# Mutational analysis of a minibinder against glutathione-dependent peroxiredoxin

Glutathione-dependent peroxiredoxin is an enzyme that reduces peroxides by means of a reactive cysteine. The site considered here comprises the start of a helix and the loops around it, which present hydrophobic side chains, exposed backbone groups and a few charges.

Target sequence: MIKVGDKIPAISLKQMTAAGPTDVPLADYCAGRKVVIFALPGAFTPTCSETHVPSFIDKAKALRDKGVAAVACVSTSDFFVMNAWGKSLGTGDSVDMLADGNHEYTRAAGMTLDLSAVGLGERSQRYVMVLDDGVVTYLAVEEDAGSATVSTADAVLEQL

The binder is an 89-residue minibinder that meets this site with its second and third helices and its C-terminal tail.

Starting sequence: SRLEREIRRRMRELEREVAKGDPDRERINRLWMRLFRLLLRLRREYEEEVRRNGGSPYRGPGSREIRRMERLIRETQRLLMMVIYRYKF

Here is the predicted structure of the unmutated complex.
Amino acid sequence: MIKVGDKIPAISLKQMTAAGPTDVPLADYCAGRKVVIFALPGAFTPTCSETHVPSFIDKAKALRDKGVAAVACVSTSDFFVMNAWGKSLGTGDSVDMLADGNHEYTRAAGMTLDLSAVGLGERSQRYVMVLDDGVVTYLAVEEDAGSATVSTADAVLEQL
Amino acid sequence: SRLEREIRRRMRELEREVAKGDPDRERINRLWMRLFRLLLRLRREYEEEVRRNGGSPYRGPGSREIRRMERLIRETQRLLMMVIYRYKF
Repeated sequence: MIKVGDKIPAISLKQMTAAGPTDVPLADYCAGRKVVIFALPGAFTPTCSETHVPSFIDKAKALRDKGVAAVACVSTSDFFVMNAWGKSLGTGDSVDMLADGNHEYTRAAGMTLDLSAVGLGERSQRYVMVLDDGVVTYLAVEEDAGSATVSTADAVLEQL
Repeated sequence: SRLEREIRRRMRELEREVAKGDPDRERINRLWMRLFRLLLRLRREYEEEVRRNGGSPYRGPGSREIRRMERLIRETQRLLMMVIYRYKF
């Protein structure tokens, strides 16, 4: 499992853009700046849609004022789904919707959540981390992935 | 079995909580997670019993127990999915 002090895995995620899908190498995304990455069990699910992503939308300015250059939402949903979901939530420029559709990053980070017994397949745990030049400086993982408590934007702001 | 009785007890607790006029979301999350872990244990036992029964859930001396476990697995999955729809993730 990824921990404070680790370098983010050199893995690319996907993002849908106006020019179509593109690669987002995480090392480059994080290079030379402070970023917040949060992850969750999946697009269009209740807590993710009602609480977790909205907390980061609502606090986007506060995070920027604390030196956060970018905020990314990661899930194992594909880039079509992440794009549509982001539009439905009104993420705009406040949250980058990054897809780990092949689960490569989530597995490398040790953050998988097996929900196959209830028809959701392999998903991501719910967590948030702060990175400085690709190095994890803060990490909080939800004990219950169905709850957004320690992984919210307010919780991150307390650490900045 | 003891596992099956525990599962049914936790199912009733979760059903009772979600049926309240003002359910406690945190309690639902805890009950859901506990029942989910028990489901995973029951699925492993089911697979082992099928293997011990010659790979068949429907024939042989262990088939009644295997089918009982299968029914409980499906009932548990249904409840957990209904809770996901309203409260989880």

All structures and binding outcomes described here come from computation, and none has been measured. Each mutant is made from the working design, meaning the best design up to that point, and is compared with it.

## 1. Y85A+K88L

Binder Y85, in helix 3, only grazes target P46, while K88 in the tail forms a salt bridge with target D144 and rests against G146. With both replaced, predicted affinity rises, and this mutant becomes the working design.

A85 still grazes P46, and L88 lies lightly against target T45, P46, T47 and G146. Binder N29 and F36 gain contacts with target G146 and A117, respectively. The salt bridge appears dispensable, and the binder may settle more closely, although neither mutation can be credited alone.

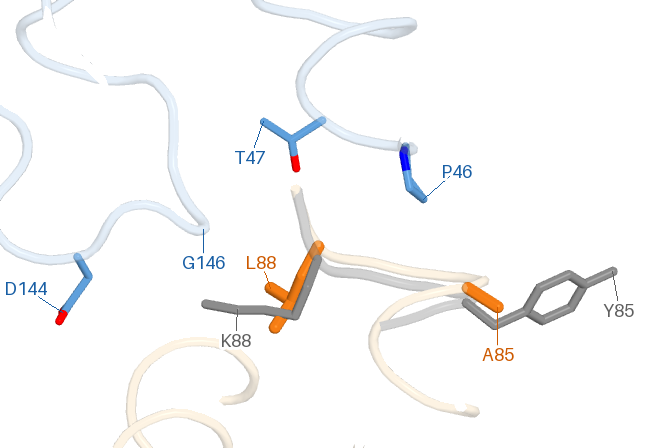
Y85A+K88L near target P46, T47, D144 and G146, with old side chains in gray, new ones in orange and target residues in blue. Only one of the repeated predictions is pictured each time, with dashes for its possible hydrogen bonds; the text counts only contacts that most of the models share.

## 2. M33F

M33, in binder helix 2, lies against target D144. Phenylalanine here is predicted to stabilize the complex and is carried forward.

The ring keeps the D144 contact and also reaches A145. New hydrogen bonds join binder N29 to the D144 backbone, and the binder F89 backbone to that of target G146. A flat, rigid side chain probably supports this target loop better than flexible methionine does.

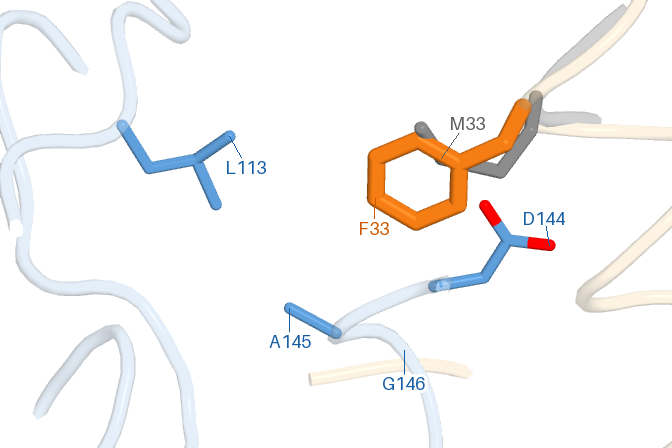
M33F beside target L113, D144, A145 and G146.

## 3. Q77H+L88V+F89N

Binder Q77, in helix 3, hydrogen-bonds to the backbone of target A117, and L88 contacts target G146. The binder's terminal F89 nestles among target P41, T45, L115, A145 and G146, while its backbone hydrogen-bonds to T45, R126, C48 and G146. Predicted affinity falls sharply for the triple mutant, which is set aside.

The binder can no longer be placed reliably, so its new contacts are unknown. Exchanging a well-enclosed ring for a small amide is a plausible cause, but the other mutations may contribute.

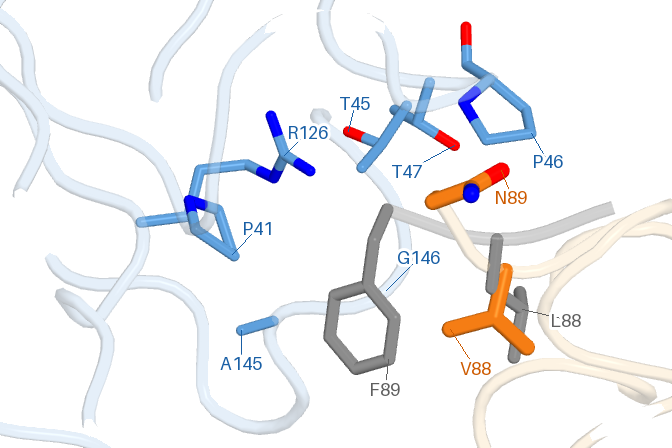
L88V and F89N laid onto the working design's pose, with target P41, T45, P46, T47, R126, A145 and G146.

## 4. I84Q+L88I

I84, in binder helix 3, sits against the hydrophobic target residues V118 and L120, and L88 meets G146. The pair of mutations is predicted to be neutral, leaving the working design unchanged.

Q84 retains contact with V118 and hydrogen-bonds to its backbone, whereas I88 only brushes the target. Binder F33 now reaches target G146 and F89 reaches L120, but N29 loses its hydrogen bonds to the D144 and G146 backbones. These gains and losses may roughly cancel.

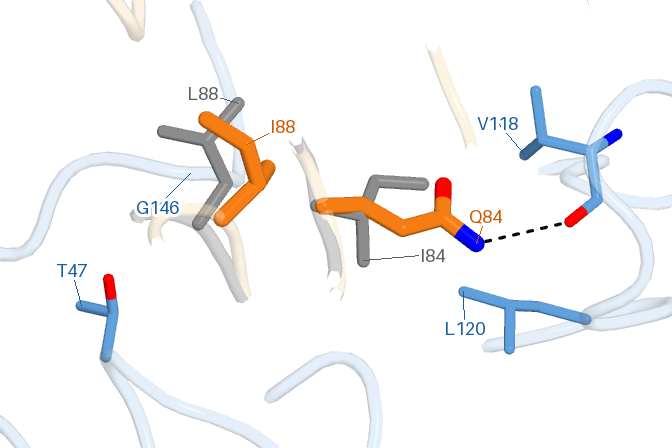
I84Q+L88I with target T47, V118, L120 and G146.

## 5. R59P+M82R+I84A

Neither R59, in a binder loop, nor M82, in helix 3, has a lasting contact with the target, while I84 touches target V118 and L120. Computed binding goes up, and all three mutations enter the working design.

P59 and R82 remain off the interface, and A84 merely grazes target P46, so the contacts do not explain the gain. Proline might stiffen the loop and arginine might suit an exposed position, but their effects are not separated. A large side chain at 84 is evidently not required.

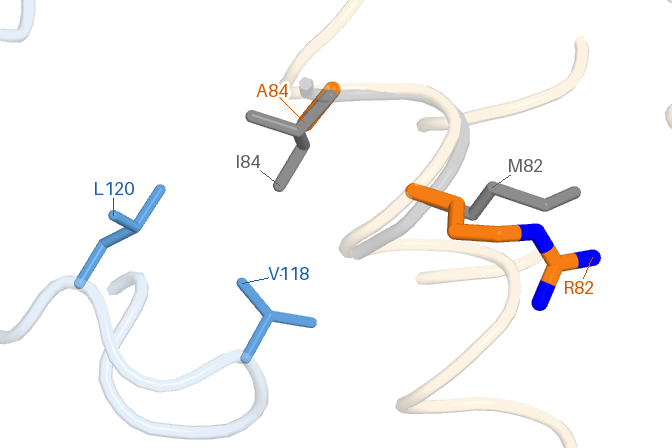
M82R and I84A, shown with target V118 and L120.

## 6. R25L+F33M

In binder helix 2, R25 forms a salt bridge with target E50, and F33 covers target D144 and A145. The combination is predicted to be strongly deleterious and is not kept.

L25 makes no persistent contact, and M33 reaches only D144. Reversing the favorable mutation of mutant 2 probably accounts for part of the loss. The remainder may reflect the missing salt bridge or the placement of leucine in a polar setting.

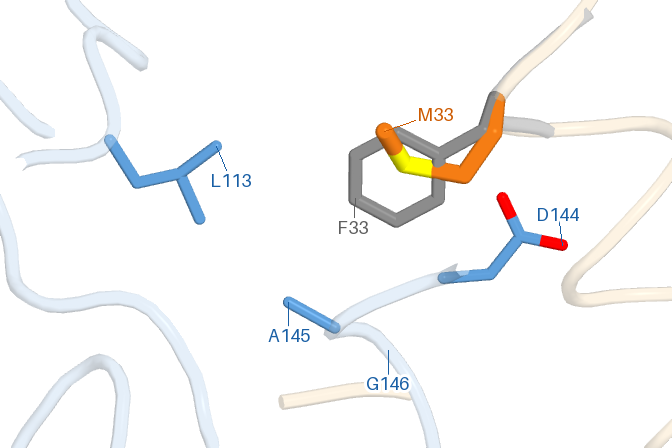
F33M beside target L113, D144, A145 and G146.

## 7. L40Q+R43I

Further along helix 2, binder L40 skims target A117 and R43 leans on it. Predicted affinity is essentially unchanged by the substitutions, and the working design stands.

Q40 lightly touches target D114 and A117, and I43 takes over the contact with A117. Arginine probably contributes here through its aliphatic stem, a role that isoleucine can also fill.

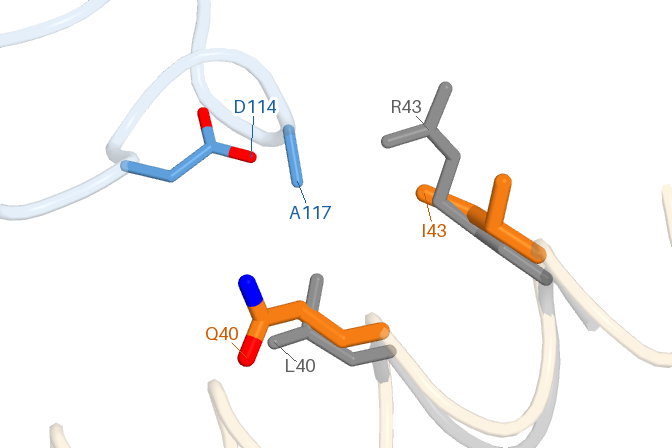
L40Q+R43I next to target D114 and A117.

## 8. R25N

This mutation replaces only binder R25, the salt-bridge partner of target E50. Computed binding holds level, and the working design keeps arginine.

N25 loses the bridge and makes only a glancing contact with target S147. The ion pair therefore seems to add little, as is common where water competes for surface charges. Its loss alone is unlikely to explain mutant 6.

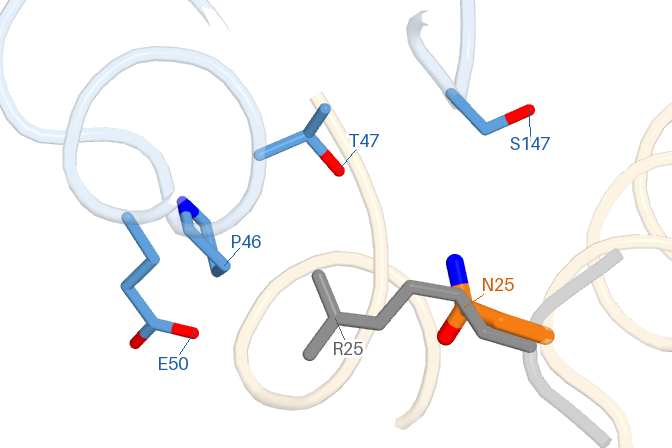
R25N with target P46, T47, E50 and S147.

## 9. E26M+A85L

Binder E26, in helix 2, hydrogen-bonds to target S147, and A85 sits at the edge of target P46. Together the mutations are predicted to destabilize the complex, and both are dropped.

M26 rests against target T149, and S147 loses its hydrogen bonds to both this position and binder N29. L85 gains no firmer hold on P46. The disrupted polar contacts are the likelier cause, though added bulk at 85 cannot be excluded.

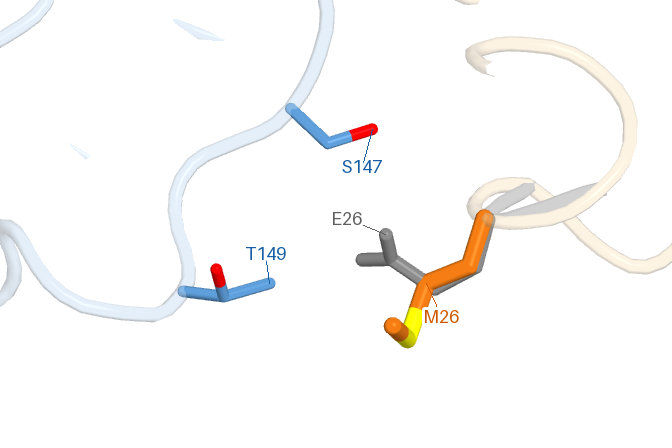
E26M near target S147 and T149.

## 10. L88Q

L88, in the binder's tail, lies against target G146. When it becomes glutamine, predicted affinity decreases, so leucine stays.

Q88 only skims target T45, P46, T47 and G146. The neighboring F89 exchanges its backbone hydrogen bond with G146 for one with T47 and picks up target L120. A nonpolar residue at 88 may help hold the tail against G146, which would also fit the tolerance of isoleucine in mutant 4.

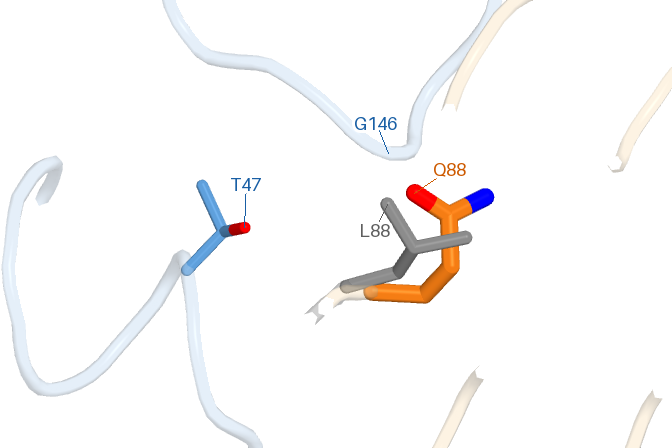
L88Q with target T47 and G146.

## 11. R25K+W32F

Binder R25 pairs with target E50, while W32, also in helix 2, covers target L115 and V118. Computed binding goes down for this mutant, and it is not adopted.

K25 preserves the salt bridge, but F32 has no sustained contact with the target. Since position 25 tolerates even asparagine, the loss probably arises at 32, where the smaller ring seems unable to span the distance to the hydrophobic patch.

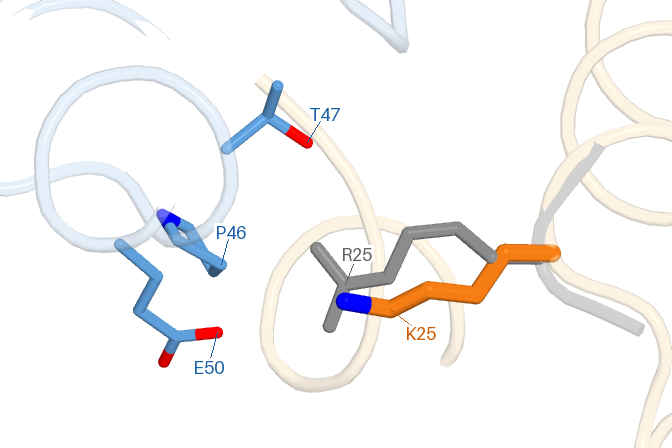
R25K near target P46, T47 and E50.

## 12. F89S

Binder F89 occupies the pocket formed by target P41, T45, L115, A145 and G146. Serine in its place is predicted to destabilize the complex severely and is rejected.

No dependable binding arrangement emerges. Because this is a single mutation, the effect belongs to position 89. Serine has the same backbone groups, which suggests that the tail's hydrogen bonds need a side chain anchored in the pocket to position them.

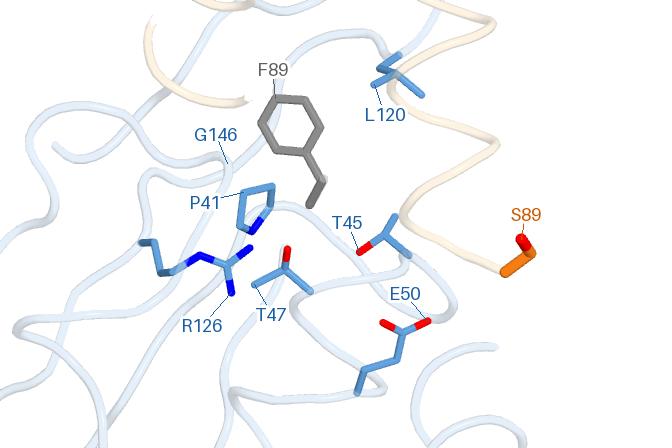
F89S laid onto the working design's pose, among target P41, T45, T47, E50, L120, R126 and G146.

## 13. F33N

The ring of binder F33 lies across target D144 and A145. With asparagine here, predicted affinity falls, and phenylalanine is retained.

N33 touches D144 but not A145, and binder N29 loses both its packing and its hydrogen bond with D144. The small polar side chain appears to cover too little of the loop, with consequences one helical turn away.

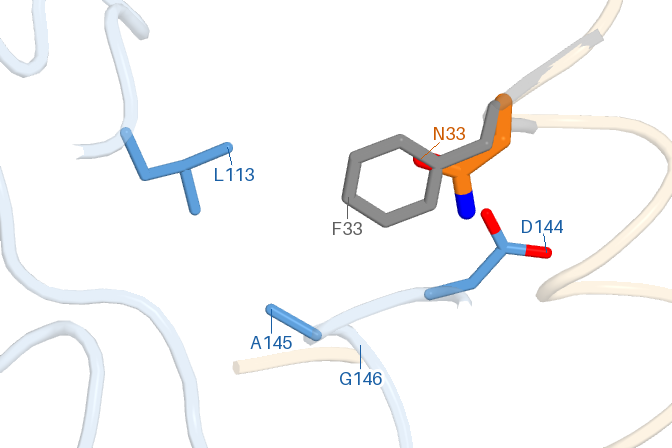
F33N beside target L113, D144, A145 and G146.

## 14. R37H+R86I+F89L

Binder R37, in helix 2, forms a salt bridge with target D144. R86, in helix 3, grazes target P46, and F89 fills the pocket. Predicted affinity decreases steeply when all three change, and none of the mutations is kept.

H37 loses the bridge, and I86 remains marginal. L89 still contacts target P41, T45 and L115, and its backbone still bonds to T45, R126 and C48, but it no longer engages A145 or G146. Leucine seems to fill the pocket only partly, although the lost salt bridge may share responsibility.

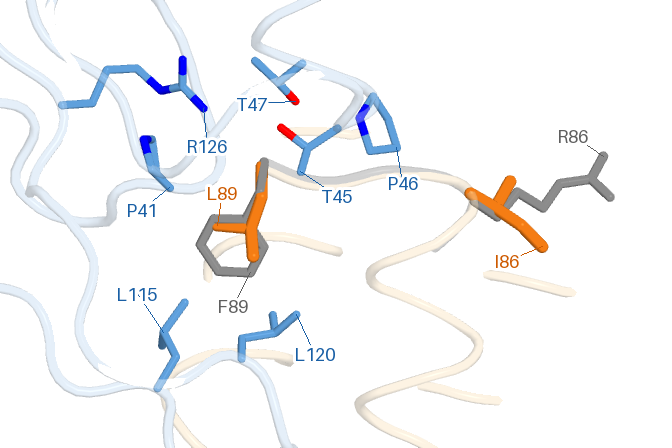
R86I and F89L with target P41, T45, P46, T47, L115, L120 and R126.

## 15. F33Q+R86I+F89T

Binder F33 contacts target D144 and A145, R86 lies at the margin of P46, and F89 anchors the tail. The three substitutions are predicted to be highly deleterious, so the working design is unaltered.

The modelled placement is too uncertain for contacts to be assigned. Both aromatic rings give way to polar groups, and the result agrees with the separate losses from F33N and F89S.

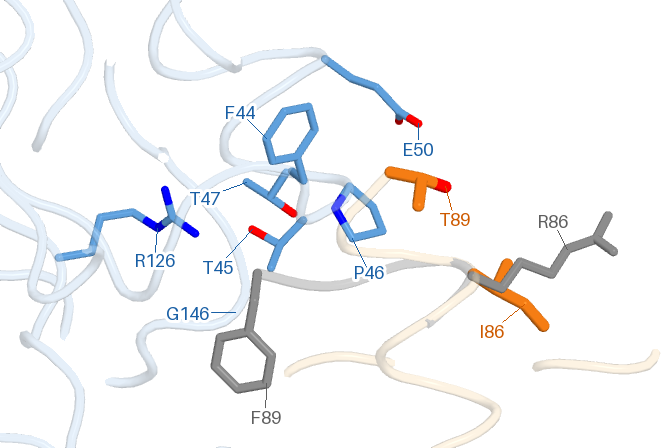
R86I and F89T laid onto the working design's pose, with target F44, T45, P46, T47, E50, R126 and G146.

## 16. E26P+F33W

Binder E26 hydrogen-bonds to target S147, and F33 rests on D144 and A145. This double mutation is predicted to destabilize the complex and is discarded.

P26 no longer engages the target. W33 keeps D144 and reaches target L113 and L115 but leaves A145, while binder F89 gains target L120. Binder N29 loses its hydrogen bonds to the D144 and G146 backbones. The larger ring may displace helix 2, or proline may distort it, and the added hydrophobic contacts do not make up the difference.

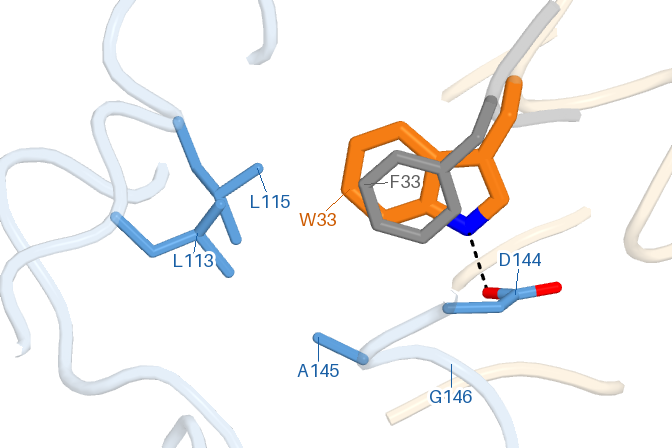
F33W among target L113, L115, D144, A145 and G146.

## 17. F89E

Glutamate replaces binder F89, whose ring sits against target P41, T45, L115, A145 and G146. Computed binding goes down drastically, and F89 remains in the working design.

The mutant has no well-defined position on the target. Burying a carboxylate in this largely nonpolar pocket would probably carry a high desolvation cost, which the nearby target R126 apparently cannot repay.

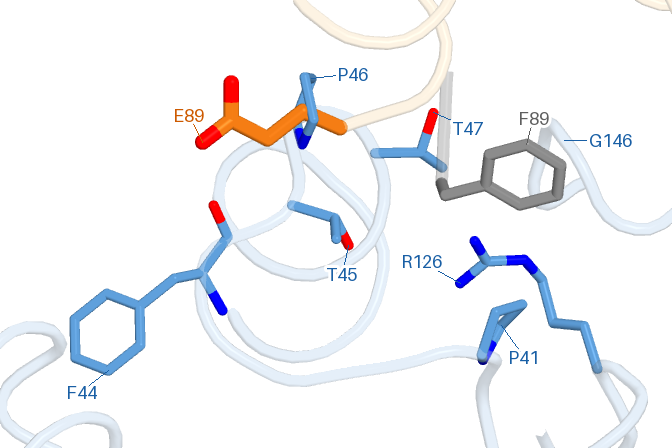
F89E laid onto the working design's pose, with target P41, F44, T45, P46, T47, R126 and G146.

## 18. R37Y+A85W+F89E

Binder R37 pairs with target D144, A85 lightly meets P46, and F89 sits in the pocket. Predicted affinity falls by a wide margin, and the mutant is not retained.

Once again the complex cannot be modelled with confidence. F89E alone produces a similar result, so little can be inferred about tyrosine at 37 or tryptophan at 85.

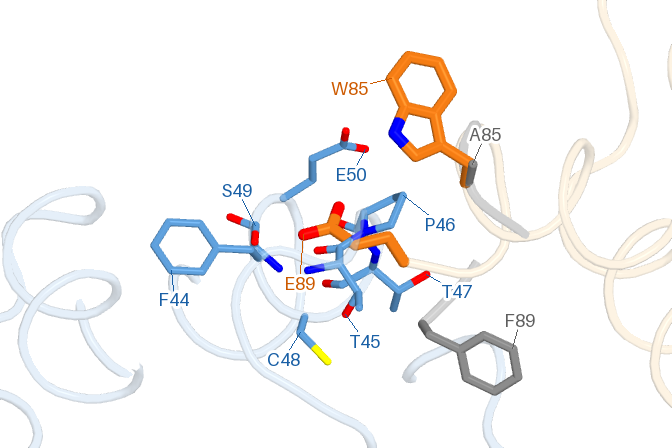
A85W and F89E laid onto the working design's pose, with target F44, T45, P46, T47, C48, S49 and E50.

## The resulting design and the target's preferences

The best design overall is mutant 5, which carries M33F+R59P+M82R+I84A+Y85A+K88L relative to the start. Its predicted affinity is far higher than that of the starting design, and its interface is modelled with confidence.

Final sequence: SRLEREIRRRMRELEREVAKGDPDRERINRLWFRLFRLLLRLRREYEEEVRRNGGSPYPGPGSREIRRMERLIRETQRLLMRVAARYLF

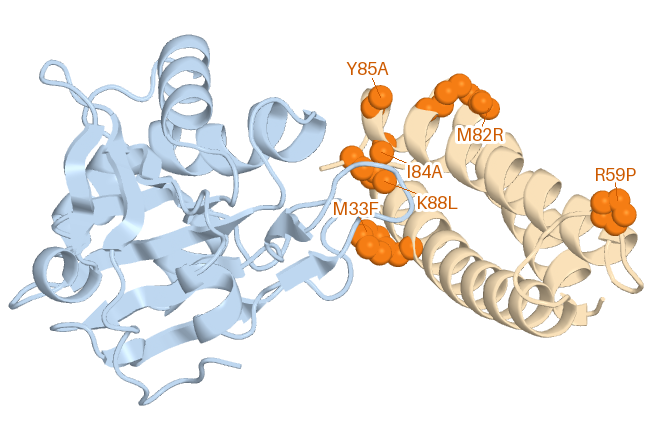
The final complex, with the target in pale blue, the binder in pale orange and side chains that differ from the start as orange spheres.

Above all, the predictions favor phenylalanine at binder position 89, with its ring against target P41, T45, L115, A145 and G146 and its backbone hydrogen-bonded into the site. They also favor phenylalanine at 33, over target D144 and A145, and a nonpolar residue such as leucine at 88. Each of these positions is supported by a single mutation.

Around this core, binder W32, F36, L80 and M81 cover the target's hydrophobic loop from L115 to V118, and Q77 bonds to its backbone. Binder E26 and N29 supply hydrogen bonds to the loop from D144 to S147, and R37 pairs with D144. The case for a large ring at 32, a hydrogen-bonding group at 26 and a positive charge at 37 rests on combined mutations, while positions 29, 36, 80 and 81 are never varied. Alanine suffices at 84 and 85, and positions 25, 40 and 43 allow some latitude.

The predictions argue against small polar or acidic residues at 89, methionine or asparagine at 33, and glutamine at 88. More tentatively, they disfavor gaining hydrophobic contact at the expense of the hydrogen bonds around binder N29.